Designing a nanobody against a bacterial DUF3791 protein

The surface covered by this nanobody was a mostly helical face of a bacterial DUF3791 domain-containing protein, where exposed hydrophobic side chains lay among glutamates, aspartates and lysines. All structures here were computed, and every reported effect came from a prediction about the interface rather than a measurement.

Target sequence: MVKKLKLPEGEGGMTKTDRNILEYIVVCISEFAVRYGMHMKDAYIYLKQYKGIEFLKEFYDVEHTLSFDDVLDDLYAICRKNGGAA

Starting nanobody: DVQLQASGGGSVQAGGSLRLSCVASQNLSINTILGWYRQVPGSQRERVALISKKFTNYAGSVEGRFTISRDNAKNSIYLQMNNLKPEDSAVYYCRAILRRSYWGQGTQVTVSS

Backbone model:
Amino acid sequence: MVKKLKLPEGEGGMTKTDRNILEYIVVCISEFAVRYGMHMKDAYIYLKQYKGIEFLKEFYDVEHTLSFDDVLDDLYAICRKNGGAA
Amino acid sequence: DVQLQASGGGSVQAGGSLRLSCVASQNLSINTILGWYRQVPGSQRERVALISKKFTNYAGSVEGRFTISRDNAKNSIYLQMNNLKPEDSAVYYCRAILRRSYWGQGTQVTVSS
Repeated sequence: MVKKLKLPEGEGGMTKTDRNILEYIVVCISEFAVRYGMHMKDAYIYLKQYKGIEFLKEFYDVEHTLSFDDVLDDLYAICRKNGGAA
Repeated sequence: DVQLQASGGGSVQAGGSLRLSCVASQNLSINTILGWYRQVPGSQRERVALISKKFTNYAGSVEGRFTISRDNAKNSIYLQMNNLKPEDSAVYYCRAILRRSYWGQGTQVTVSS
């Protein structure tokens, strides 16, 4: 099988659902960065360190149905509970 | 199919406490998200509190006043509601999120001023 640069999900790679979750996470990082006045890289590092990314993966079925204001409030609260600073 | 039975609702004065219980008809996977929603007539169900293997998640309006907990041995979740306010009056539904969502039939909470 010849592997191309833009293959869709392979049998050992990401599913469509996994791709949807990753795309959602990227948007959430961007929205978090905007709300809290951070560079994207810093928002990613913060959210990853304080379990924000893990929360989004686990709660995807709930969070993607909410407004971004609600999602960002959830991310702020989860990160604070896990050691994050304002 | 999973059946959920909610109980523990009632009437209480503002500032009071109630504890809701929800029991599932069968053992639930540790990966199941469980929780509570509430609804007043004419509105959509709103999230109150959810619990998963790793996280608890609360609506901002109840943070610090409500506590969700899970007892896997009893296939049950609980909602401890402290410092209740009249705006907390609603029908409270438990929810289990597996491959699909399952809902309890609801229990009424009425908080009088």

Numbering is sequential along each chain, not by an antibody scheme. The nanobody initially made most of its contacts through CDR2, its second binding loop, whose Phe55 lay against target Phe55, Phe59, Ile78 and their neighbours. Every mutation was in the nanobody, and each mutant was built on and compared with the running best.

The mutation p.Tyr58Arg, in CDR2, was predicted to be deleterious. The tyrosine had only grazed target Asp74 and Lys81. Arginine put a positive charge beside that lysine, and the salt bridge from binder Glu63 to it disappeared, suggesting repulsion.

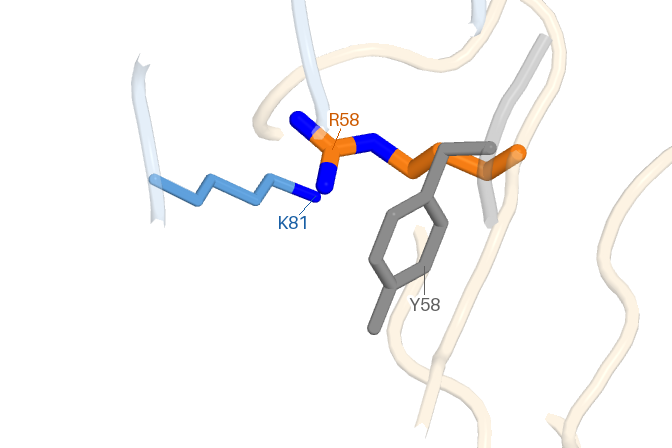
The p.Tyr58Arg site, with the old side chain in gray, the new one in orange and target Lys81 in blue. These views use one predicted model apiece and draw its polar contacts as dashes; the text follows the consensus of the predictions, so the two can differ.

Together, the CDR2 mutations p.Lys54Arg and p.Asn57Asp underperformed badly in silico. Binder Lys54 had formed a salt bridge with target Glu54, and binder Asn57 a hydrogen bond with target Asp74. The mutant could not be placed reliably. An aspartate facing another aspartate may have been unfavourable, but the pair did not separate the effects.

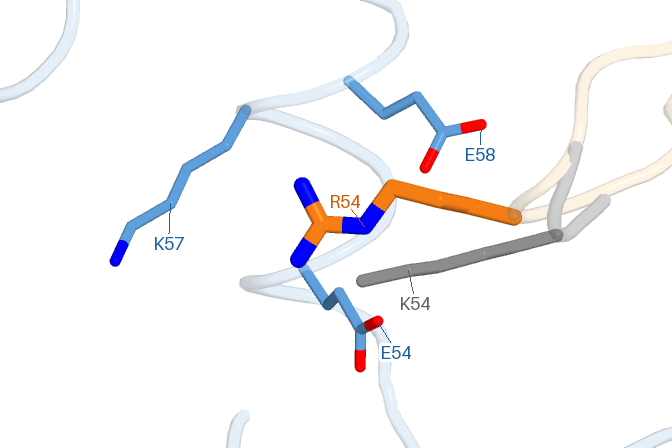
The p.Lys54Arg mutation, overlaid on the earlier pose, with target Glu54, Lys57 and Glu58.

With p.Leu50Val in CDR2, the predicted effect was strongly deleterious. Leucine had rested against target Phe59 and Val62, and the mutant gave no trustworthy binding arrangement. Valine is also hydrophobic, but perhaps too short to reach that patch.

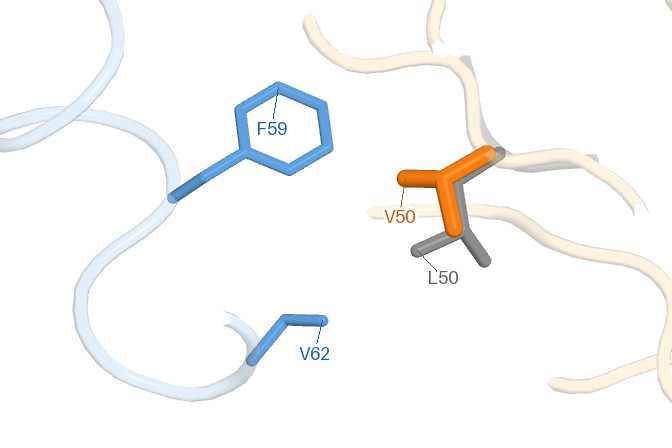
The p.Leu50Val mutation, overlaid on the earlier pose, with target Phe59 and Val62.

The p.Asn57Val mutant outperformed the starting design in silico and became the running best. Asparagine had touched target Phe55 and Phe59 while hydrogen bonding to Asp74. Valine gave up that bond and nestled against target Phe55 and Ile78, suggesting that this spot suited a small nonpolar group.

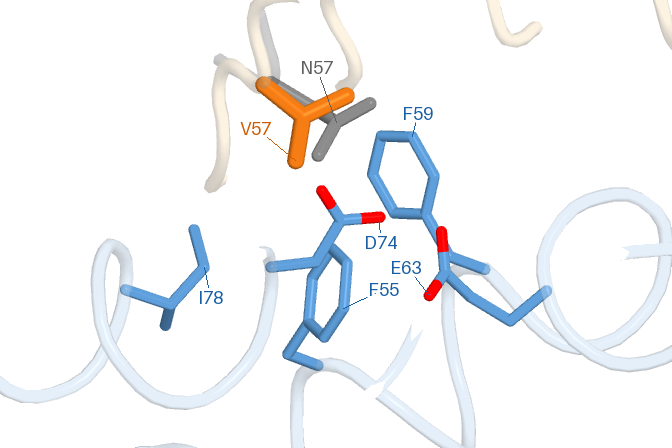
The p.Asn57Val site among target Phe55, Phe59, Asp74 and Ile78.

Combining p.Ser52Arg and p.Thr56Asp in CDR2 was predicted to be strongly deleterious. Serine had hydrogen bonded to target Glu58, while threonine had only brushed target Ile78 and Lys81. The replacements formed salt bridges with Glu58 and Lys81, respectively, but binder Lys54 lost packing and its backbone hydrogen bond to target Glu58. The bulky arginine may have unsettled the loop.

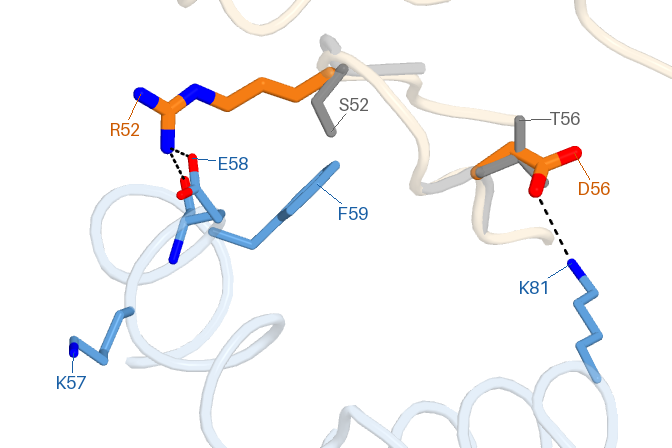
The p.Ser52Arg and p.Thr56Asp sites with target Glu58, Phe59 and Lys81.

On its own, p.Ser52Asp was predicted to be neutral and was not kept. Aspartate still touched target Phe59, but replaced the hydrogen bond to target Glu58 with a nearby like charge. New contacts, including a salt bridge from binder Lys54 to that glutamate, may have compensated.

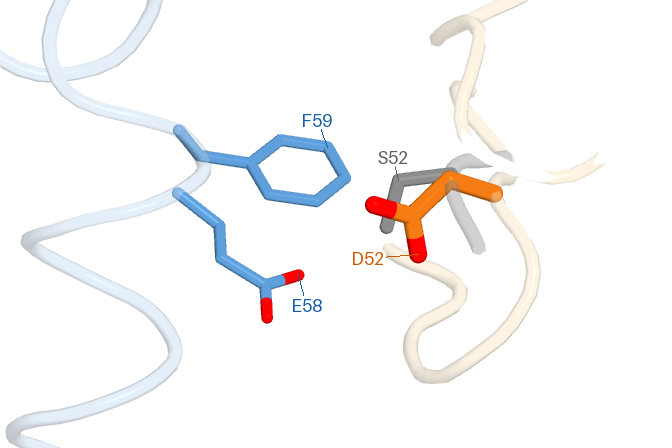
The p.Ser52Asp site beside target Glu58 and Phe59.

A mutant carrying p.Tyr58Glu and the CDR3 mutation p.Arg95Val outperformed the running best in silico, and both were carried forward. Glutamate turned a marginal contact into a salt bridge with target Lys81. Binder Thr56 gained hydrogen bonds to the same lysine, and binder Ile97 reached target Val62. Charge pairing would also fit the earlier arginine result, although position 95, without steady target contact before or after, could have helped indirectly.

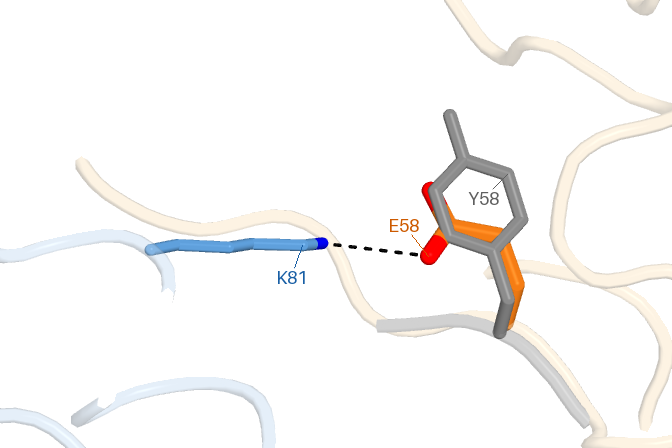
The p.Tyr58Glu site beside target Lys81.

Pairing p.Thr56Leu with p.Arg99Ile, in CDR3, gave a mutant that underperformed by a wide margin in silico. Leucine kept the backbone hydrogen bond to target Lys81 but lacked threonine's bonding hydroxyl, and position 99 lost its backbone hydrogen bond to target Asp61. Binder Glu58 also lost its salt bridge. Neither mutation could be blamed alone.

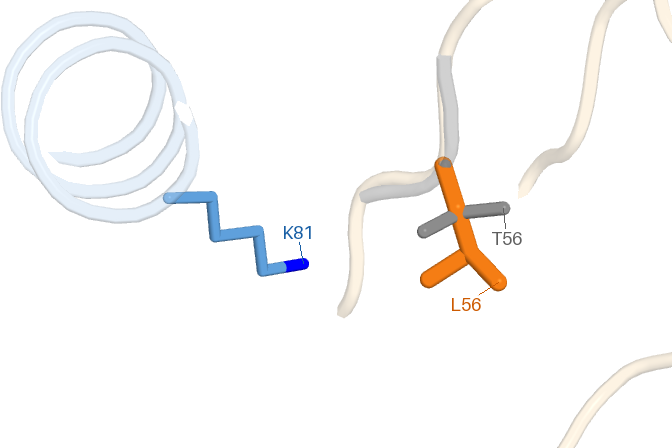
The p.Thr56Leu site beside target Lys81.

For p.Ser52Pro with p.Arg99Leu, the prediction was strongly deleterious. The original residues had hydrogen bonded to target Glu58 and Asp61, respectively, and the mutant's placement was too uncertain to interpret. Proline restricts the backbone and might have distorted CDR2, though its effect was not isolated.

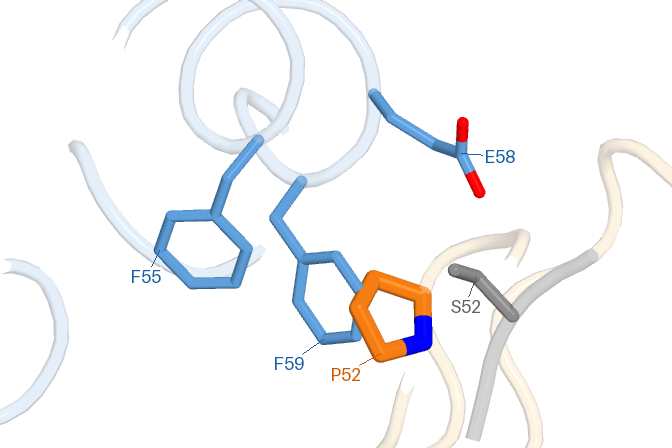
The p.Ser52Pro mutation, overlaid on the earlier pose, with target Phe55, Glu58 and Phe59.

The adjacent mutations p.Lys54Thr and p.Phe55Leu together underperformed in silico. Threonine offered hydrogen bonds in place of the salt bridge to target Glu54. Leucine touched only target Glu54 and Phe55, whereas the aromatic ring had also reached Lys51, Glu58, Phe59 and Ile78. Either loss could have mattered.

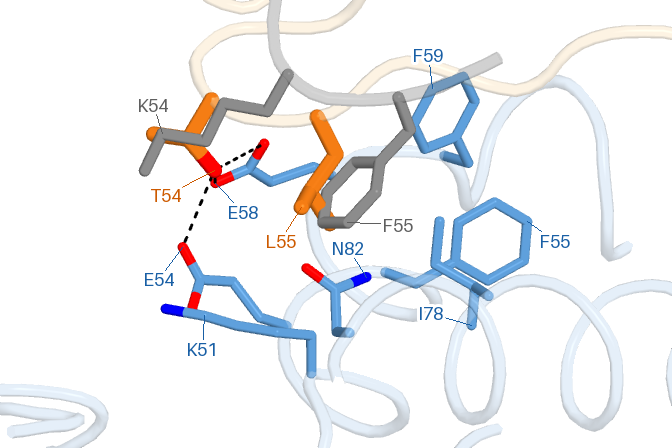
The p.Lys54Thr and p.Phe55Leu sites with target Glu54, Phe55, Glu58, Phe59 and Ile78.

In CDR3, p.Leu98His was predicted to be neutral, leaving the running best unchanged. Both side chains merely skimmed target Asp61, so there was probably little to gain or lose.

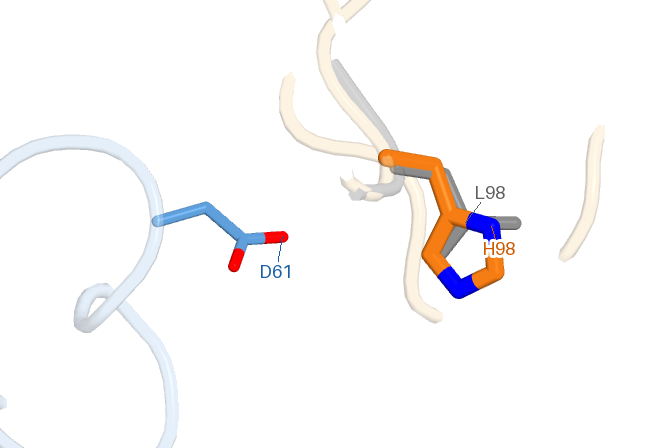
The p.Leu98His site near target Asp61.

In CDR1, p.Ile33Phe was predicted to be strongly deleterious. The ring kept isoleucine's contacts with target Phe59 and Val62 and added Glu58. However, binder Ser52 lost packing against that glutamate, binder Lys53 lost its backbone hydrogen bond to it, and binder Val57 shifted from target Ile78 to Asp74. Rigid bulk here may have displaced CDR2.

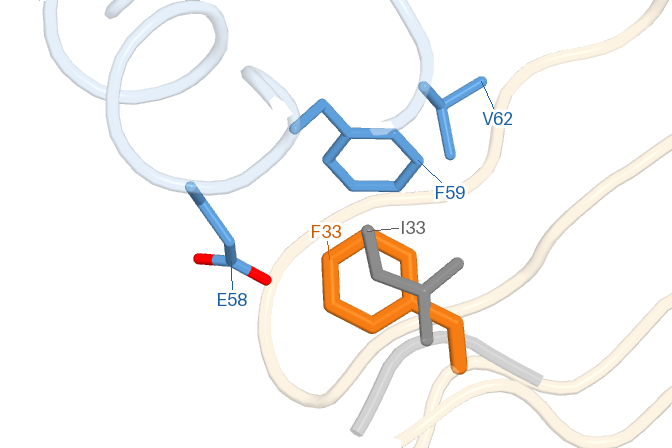
The p.Ile33Phe site with target Glu58, Phe59 and Val62.

The p.Thr56Val mutant was predicted to be neutral and was set aside. Valine resembles threonine in shape but has no hydroxyl, and it only grazed target Ile78 and Lys81. The hydrogen bonds from this position to that lysine were apparently dispensable.

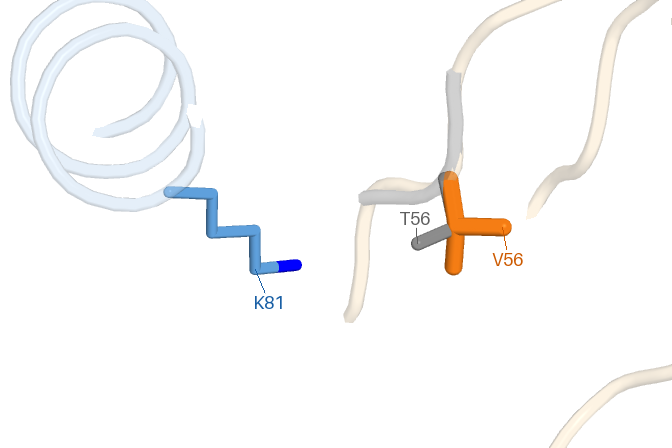
The p.Thr56Val site near target Lys81.

With p.Ile33Lys, the nanobody outperformed the running best in silico and took its place. Lysine gave up target Val62 but lay along target Glu58 and Phe59, hydrogen bonded to the Glu58 backbone and formed a salt bridge with Asp61. Some CDR2 contacts were lost, as with phenylalanine, but a flexible chain with a charged tip plausibly repaid that cost.

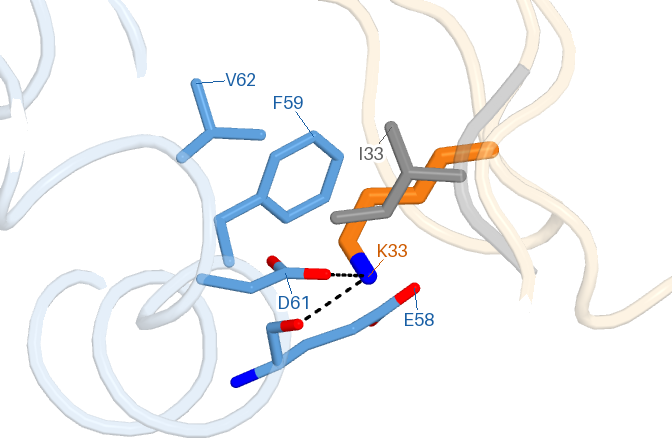
The p.Ile33Lys site with target Glu58, Phe59, Asp61 and Val62.

Tested alone, p.Lys54Arg was predicted to be neutral, and lysine stayed. Arginine preserved the salt bridge to target Glu54 and also paired with target Glu58. This cast suspicion on p.Asn57Asp in the earlier pair, although the surrounding design had since changed.

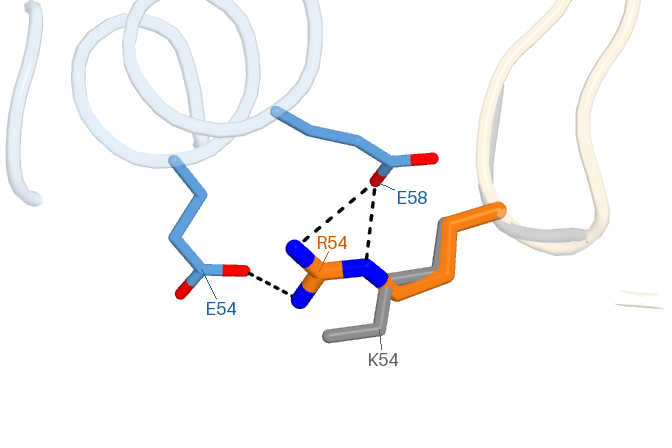
The p.Lys54Arg site beside target Glu54 and Glu58.

The mutation p.Lys33Thr underperformed in silico. Threonine retained contact with target Phe59 but no longer reached Asp61 or Glu58, supporting the idea that lysine's length and charge were useful here.

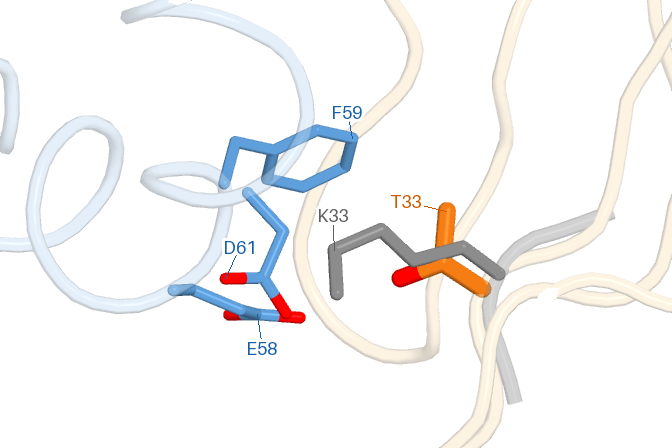
The p.Lys33Thr site with target Glu58, Phe59 and Asp61.

Introducing p.Ser52Lys alongside p.Phe55Leu was predicted to be deleterious. Lysine formed a salt bridge with target Glu58, serine's former hydrogen bond partner, but binder Lys54 lost its bridge to target Glu54. Leucine kept the ring's contacts except target Ile78. Crowding, reduced hydrophobic coverage or both may have been responsible.

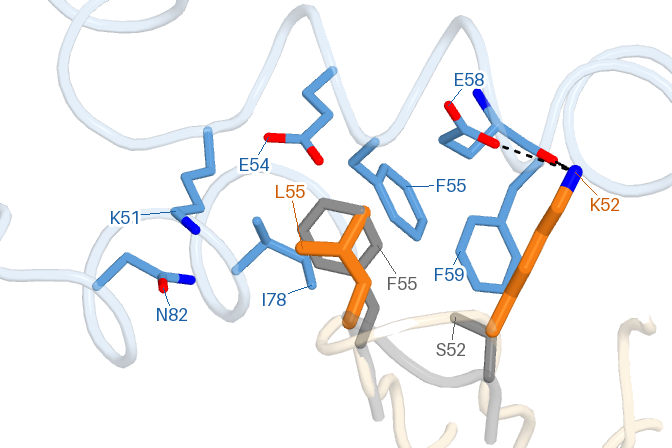
The p.Ser52Lys and p.Phe55Leu sites with target Glu54, Phe55, Glu58, Phe59 and Ile78.

The p.Lys54Leu mutant underperformed in silico. Leucine leaned against target Glu54 but could not replace the salt bridge. Since arginine had been tolerated, positive charge seemed to be the useful property.

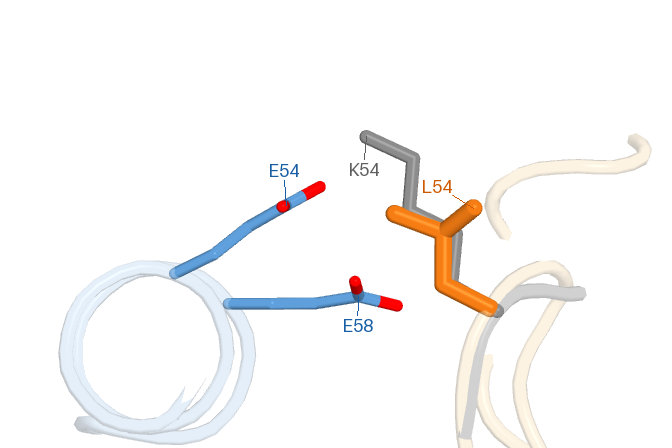
The p.Lys54Leu site beside target Glu54 and Glu58.

By itself, p.Thr56Asp was predicted to be neutral and was not adopted. Aspartate kept the backbone hydrogen bond to target Lys81 and exchanged the side-chain one for a salt bridge. That made p.Ser52Arg the likelier problem in their earlier pairing, albeit on a different background.

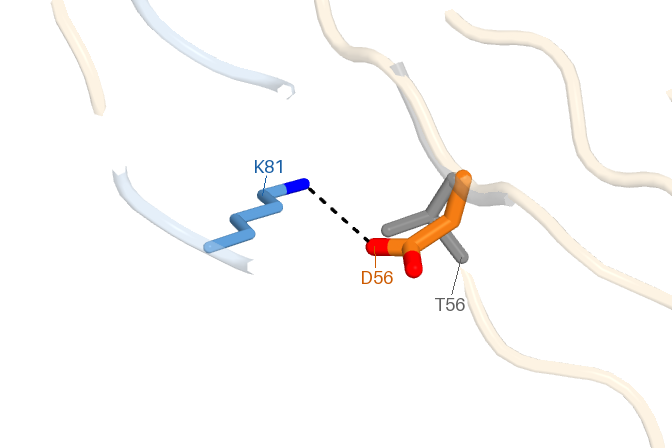
The p.Thr56Asp site beside target Lys81.

The overall best carried p.Ile33Lys, p.Asn57Val, p.Tyr58Glu and p.Arg95Val. It far outperformed the starting nanobody in silico, and its interface was predicted with confidence.

Final nanobody: DVQLQASGGGSVQAGGSLRLSCVASQNLSINTKLGWYRQVPGSQRERVALISKKFTVEAGSVEGRFTISRDNAKNSIYLQMNNLKPEDSAVYYCVAILRRSYWGQGTQVTVSS

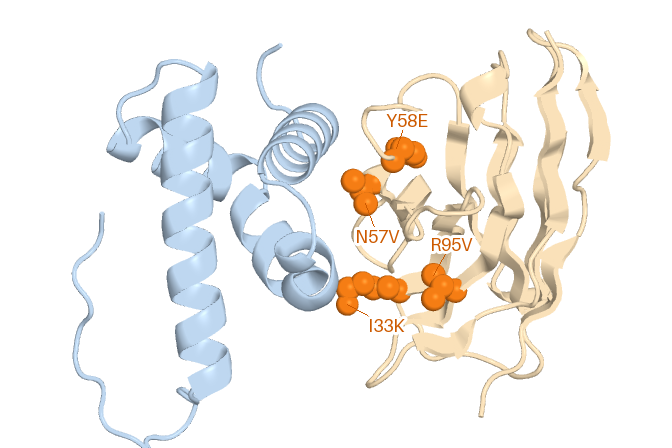
The final complex, with the target in pale blue, the binder in pale orange and the mutated side chains as orange spheres.

Against this target, the predictions favored a hydrophobic centre supplied by CDR2: binder Leu50 against target Phe59 and Val62, a broad aromatic ring at binder position 55, and a small nonpolar residue at 57 against target Phe55. Around it they favored complementary charges, with binder Lys33 reaching target Asp61, lysine or arginine at 54 facing target Glu54, and glutamate at 58 facing target Lys81. Framework Arg47, never varied, paired with target Glu63 and Asp74.

The predictions argued against shortening binder Leu50, placing a bulky ring at 33, removing the positive charge at 54 or adding one at 58. Binder position 52 appeared best kept small, although long side chains and proline were tried only in pairs, while 56 tolerated valine or aspartate. An extra salt bridge alone did not guarantee a predicted gain, so each was best judged alongside the contacts it displaced.